User: The target is secondary thiamine-phosphate synthase enzyme.

Target sequence: MHSIQIKTGSREAMIDITARLEELLRNQGTTTGLMTIYTPHTTTGLTINEGADPDVCRDILTHLRTMIPHQADFRHAEGNSDAHIKATLFGSSVQVIVHEGRLMLGTWQRIFLGEFDGPRSRTVWVKILG

Starting antibody Fv, with heavy (HC) and light (LC) chains each numbered sequentially: VH: QVQLVQSGAEVKKPGASVKVSCKGSGYTFTALYMHWVRQAPGQRLEWIGEIDLISGRAYYNQKFKGRVTLTVDISASTAYMELSSLRSEDTAVYYCARAEKVKGSDGRTYVWGQGTLVTVSS VL: DVVMTQSPLSLPVTPGEPASISCRSSQSILDIGPGATVNWYLQKPGQSPQLLIYGVSNRDSGVPDRFSGSGSGTDFTLKISRVEAEDVGVYYCMQNNRFSLTFGQGTKVEIK

Modelled complex:
């Protein structure tokens, strides 16, 4: 199992971690298998979505902020229930097939870490099976 | 609409290097990947490699690995292909090509630069 | 490595007659990578390649309906129902996936 450290720079962001994962894969030398990527944090999420047009990530964050405002009738003592909800909507893991030493992403796909309660230093866990 | 404008023709001697530029215009330089392809006289189109325009990480056809370097300057909306240790068989037209979505489809098309003739002669 | 093999390599035609170009992939496009497909290009002398067909069978905008593409697995075909003078040039099939582009040898179509 591998850990990747990601420093986030704002309260909410979608951070493209694809290059970090490709570097990890290259260093491991695995040619065929499965990469599973997991966030152990309850206020971050992982998703695979379009990275070609940056407006896609912008629209996702803007719409999530509209749907789930930071302040609402929440009871969580830390006051960050909006972050927990958004992390839940993204999910805690993604998987990518490894073929010929590369991640089998579609032409427009990138792997994003969703930060919903930053800025912070975040950990992403990566396991390569095969 | 995105246009790709390449640098002008070059004449080089064997053993030299050449650096071809490919500038995006008329649209934000937001594509994820740029491919490089060449065509020697009377030969098929041949893939050289691709570069991730976000990270700058490049992947190469094994035939060219060690002699080719792909780079990008995002602030200038420009990708570069540098080929070293030139040989006469490297005489070709060099193209950049960028994937583009087909609206309403999973289909891919490519926007091509106009090509750059590189002539290697003694 | 995926190899695309075109046949014929030279195709002299009389205007108004049909033409057919075959392209064979060394591996099924189902097996070579994410979103692998076949496109067809026409390259006229001194020009960059022009897209005709994408995704095996879809005509690009502005491409006349005399051009059609078909195929699956390893075998792909471009047909021109009635060749016109402006159709001369070299036709390439291209396999493309997320990772790379692979071209056939080209088929030179010319008026005889």

All structures and binding outcomes here are computed predictions, and none comes from an assay.

What does LC R98E do?

Reply: It is predicted to diminish binding. In CDR-L3, Arg98 lies against target Leu105, Gly106 and Thr107, despite the nearby positive charge of target Arg102. Glutamate might seem a better match, but the mutant cannot be placed reliably, so its contacts are unknown.

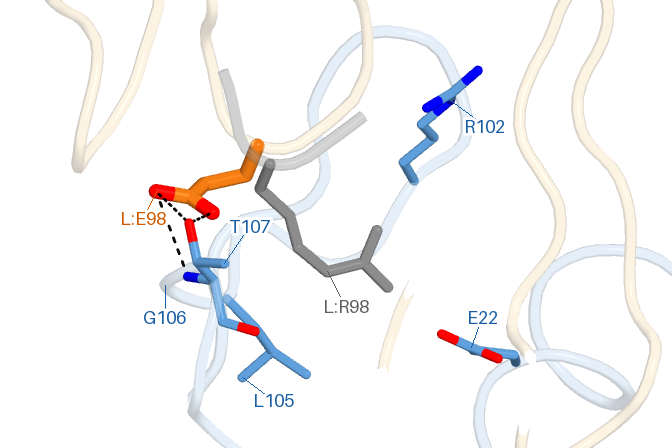
LC R98E, old side chain gray and new orange, with target Glu22, Arg102, Leu105, Gly106 and Thr107 in blue. In every panel, a dashed line is a polar contact in that particular model; some don't hold up in repeat predictions, and the text doesn't count them.

User: And HC E50A?

Reply: This change is predicted to be harmful. HC Glu50, in CDR-H2, forms a salt bridge with target Arg102. No dependable structure emerges for the mutant, but alanine cannot supply that charge pair, a likely reason for the loss.

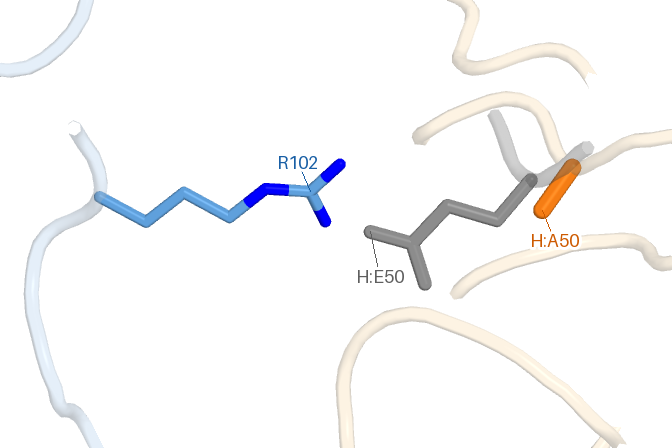
HC E50A beside target Arg102.

User: What about HC S55D with LC G33F?

Reply: The pair is predicted to diminish binding. HC Ser55 only grazes target Ala19, as LC Gly33 does target Met104. The mutant's placement is uncertain, and neither the added charge nor the added bulk can be blamed alone.

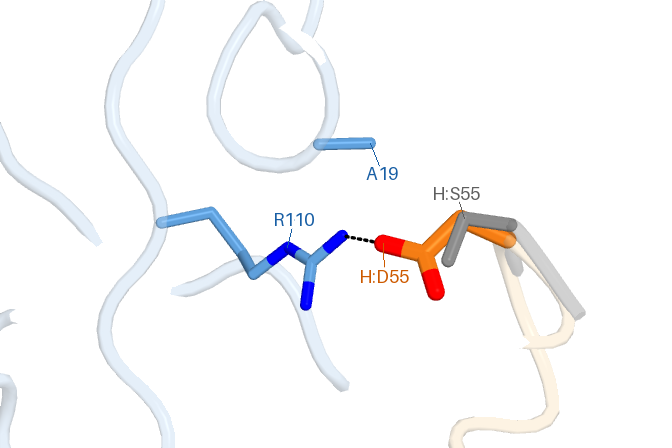
HC S55D near target Ala19 and Arg110.

User: How does HC D52Q fare?

Reply: It is predicted to be very harmful. Asp52 in CDR-H2 sits near target Glu22 and pairs with target Arg110. The new contacts are unresolved, but losing the salt bridge probably outweighs any relief of repulsion between the acids.

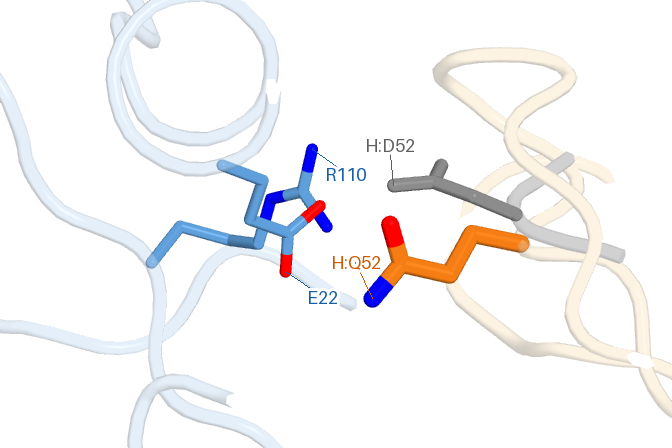
HC D52Q, superimposed on the earlier design's pose, with target Glu22 and Arg110.

User: What happens with HC I54Q?

Reply: It is predicted to boost binding. Ile54 in CDR-H2 hardly reaches target Asp16 and Arg110, whereas glutamine hydrogen-bonds to Arg110. A polar amide seems to suit this charged patch better than a hydrocarbon. This mutant becomes the best design so far.

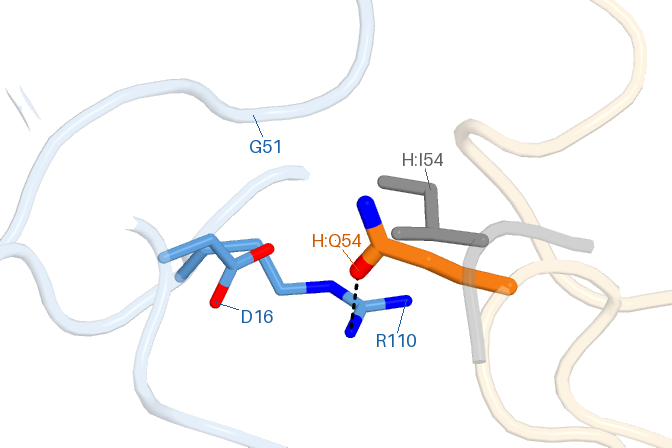
HC I54Q with target Asp16, Gly51 and Arg110.

User: And adding HC K101R with LC G33A?

Reply: Together they are predicted to be helpful, and both carry forward. In CDR-H3, Arg101 keeps lysine's salt bridge to target Glu50 and its packing against target Trp108. LC Ala33 has no steady contact, where glycine brushed target Met104. HC Tyr33 gains a hydrogen bond to target Arg110, while LC Arg98 leaves target Leu105. Arginine's flat, charged tip may suit both the acid and the ring, but neither change is tested alone.

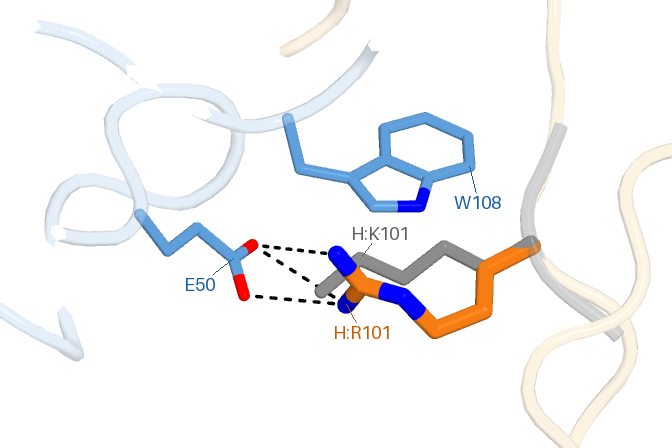
HC K101R with target Glu50 and Trp108.

User: What do HC E50W and HC Y59E do together?

Reply: They are predicted to diminish binding sharply. HC Glu50's salt bridge and Tyr59's packing, both with target Arg102, disappear. The new Glu59 pairs with that arginine, while Trp50 finds no lasting partner. Other contacts shift too, with HC Tyr33 losing its bond to target Arg110. A relocated salt bridge apparently cannot replace the original arrangement.

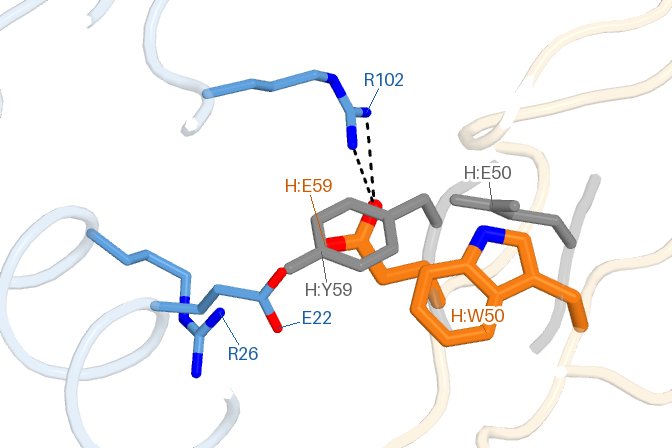
HC E50W and Y59E with target Glu22, Arg26 and Arg102.

User: How about HC R101H?

Reply: This mutant is predicted to be strongly harmful. Histidine still rests against target Trp108 but loses the salt bridge to target Glu50, plausibly because it is shorter and mostly neutral. HC Tyr33's hydrogen bond also goes.

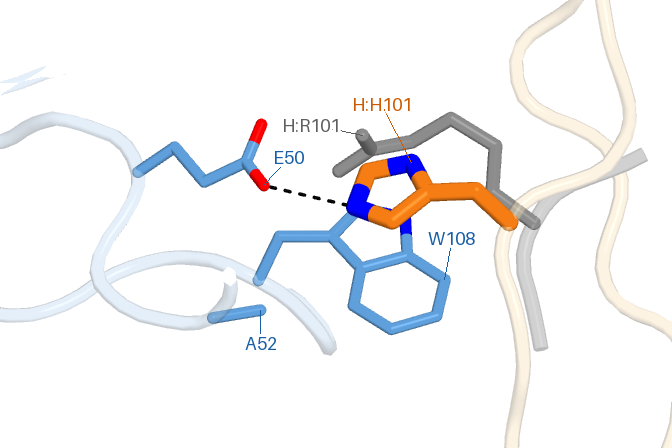
HC R101H with target Glu50, Ala52 and Trp108.

User: What does LC P34L do?

Reply: It is predicted to diminish binding greatly. Pro34 in CDR-L1 nestles against target Met104 and Leu105, while leucine touches only Met104. LC Arg98 trades packing against target Gly106 for a hydrogen bond to the Leu105 backbone. Proline's rigid ring may hold its loop in a shape that fits this hydrophobic patch.

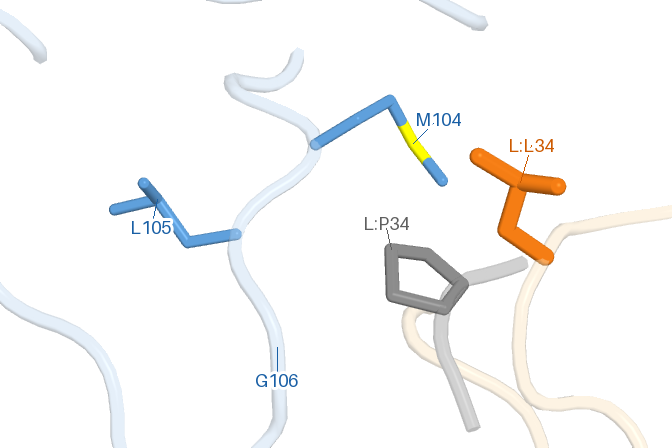
LC P34L with target Met104, Leu105 and Gly106.

User: And HC Y59T with LC P34D?

Reply: The combination is predicted to be very harmful. It removes the rings that meet target Arg102, Met104 and Leu105, and yields no trustworthy structure. Aspartate is probably a poor partner for hydrophobic residues, though the two effects cannot be separated.

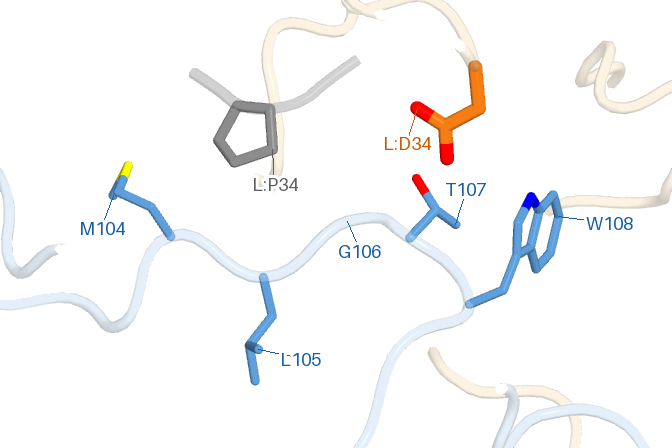
LC P34D, overlaid on the earlier design's pose, with target Met104 through Trp108.

User: What about HC R57L?

Reply: It is predicted to boost binding. Arg57 in CDR-H2 forms a salt bridge with target Glu23 but lies close to the positive target Arg26. Leucine instead packs along that helix, against Glu22, Glu23 and Arg26. The HC Ala58 backbone now hydrogen-bonds to Arg26, and HC Tyr59 leans on it too. Removing the repulsion seems to let the loop settle, repaying the lost salt bridge. This is now the best design so far.

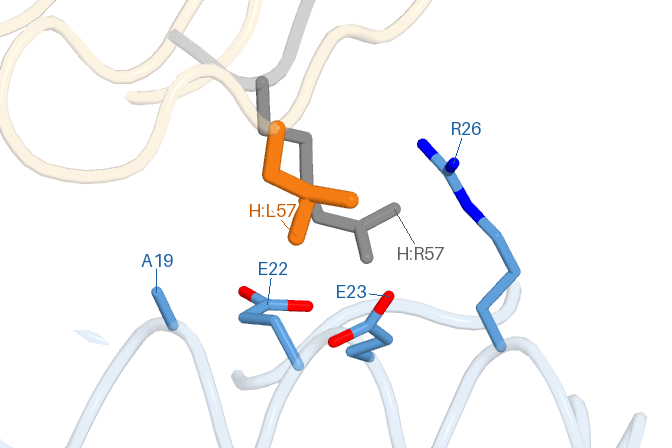
HC R57L with target Ala19, Glu22, Glu23 and Arg26.

User: How does LC R98Q compare?

Reply: It is predicted to be harmful. Glutamine removes the like charge near target Arg102, keeps contact with Thr107 and hydrogen-bonds to the Leu105 backbone, but gives up Gly106. HC Tyr33 switches from target Arg110 to Glu22. Since glutamate also fares worse here, arginine's reach along the target loop may matter more than its charge penalty.

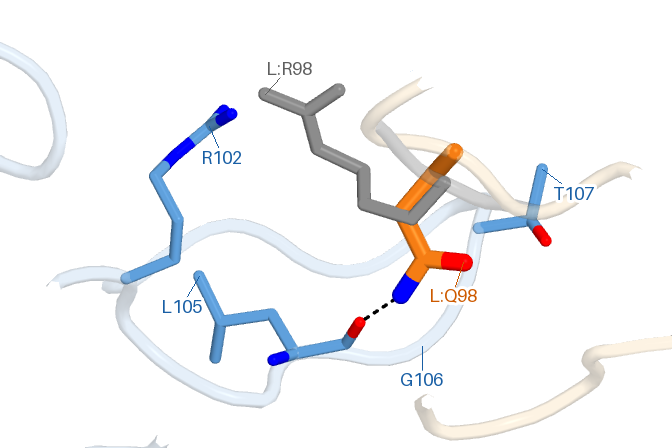
LC R98Q with target Arg102, Leu105, Gly106 and Thr107.

User: And HC Y59R?

Reply: This change is predicted to diminish binding steeply. Tyrosine hydrogen-bonds to target Glu22 and lies against target Arg26 and Arg102. Arginine loses these contacts and puts a positive charge beside Arg102. HC Leu57 and Ala58 also let go of target Arg26, suggesting that the tyrosine supports its neighbors.

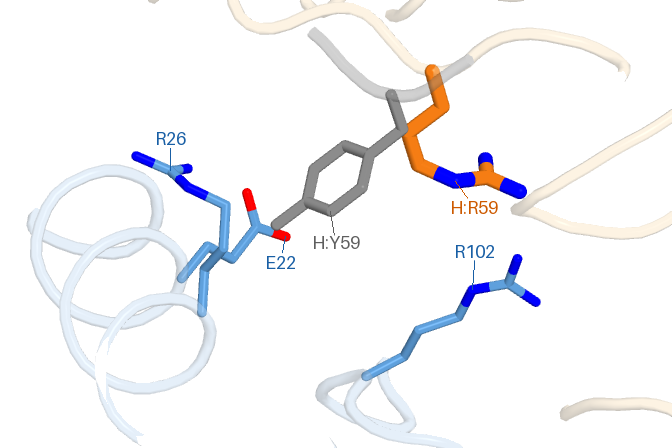
HC Y59R with target Glu22, Arg26 and Arg102.

User: What does HC R101T do?

Reply: It is predicted to be severely harmful. Threonine still touches target Trp108 but loses the salt bridge to target Glu50. HC Ala99 leaves Trp108, and HC Arg108 loses its hydrogen bond to target Thr107. As with histidine, packing alone appears insufficient.

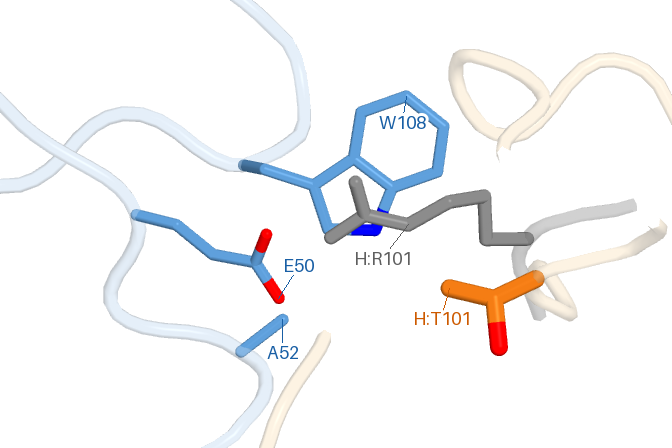
HC R101T with target Glu50, Ala52 and Trp108.

User: Which design is best overall, and what does this target want?

Reply: The best carries HC I54Q, R57L and K101R with LC G33A. It is predicted to bind far better than the start, with moderate confidence in the modelled interface.

Its sequence: VH: QVQLVQSGAEVKKPGASVKVSCKGSGYTFTALYMHWVRQAPGQRLEWIGEIDLQSGLAYYNQKFKGRVTLTVDISASTAYMELSSLRSEDTAVYYCARAERVKGSDGRTYVWGQGTLVTVSS VL: DVVMTQSPLSLPVTPGEPASISCRSSQSILDIAPGATVNWYLQKPGQSPQLLIYGVSNRDSGVPDRFSGSGSGTDFTLKISRVEAEDVGVYYCMQNNRFSLTFGQGTKVEIK

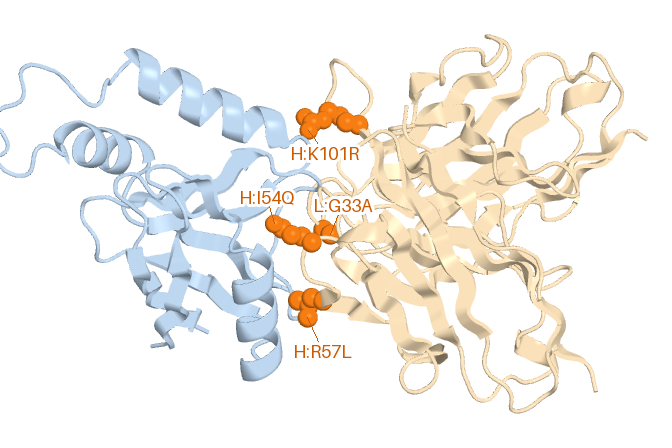
The whole final complex, target pale blue and binder pale orange, with side chains that differ from the start as orange spheres.

The predictions favor acids at HC 50 and 52, paired with target Arg102 and Arg110, and a long, positive side chain at HC 101 that reaches target Glu50 while touching Trp108. HC Leu32, Ala99 and Arg108 also surround that tryptophan.

Along the target helix, they favor leucine at HC 57 and tyrosine at HC 59. Polar glutamine is preferred to isoleucine at HC 54, although its hydrogen bond is not among the final contacts. The target loop from Arg102 to Thr107 is met by rigid LC Pro34, long LC Arg98 and aromatic LC Phe99.

The predictions argue against removing the salt bridges at HC 50, 52 and 101, placing arginine at HC 57 or 59 near the target's own arginines, and replacing LC Pro34 or Arg98, even where a substitute looks like a better charge match.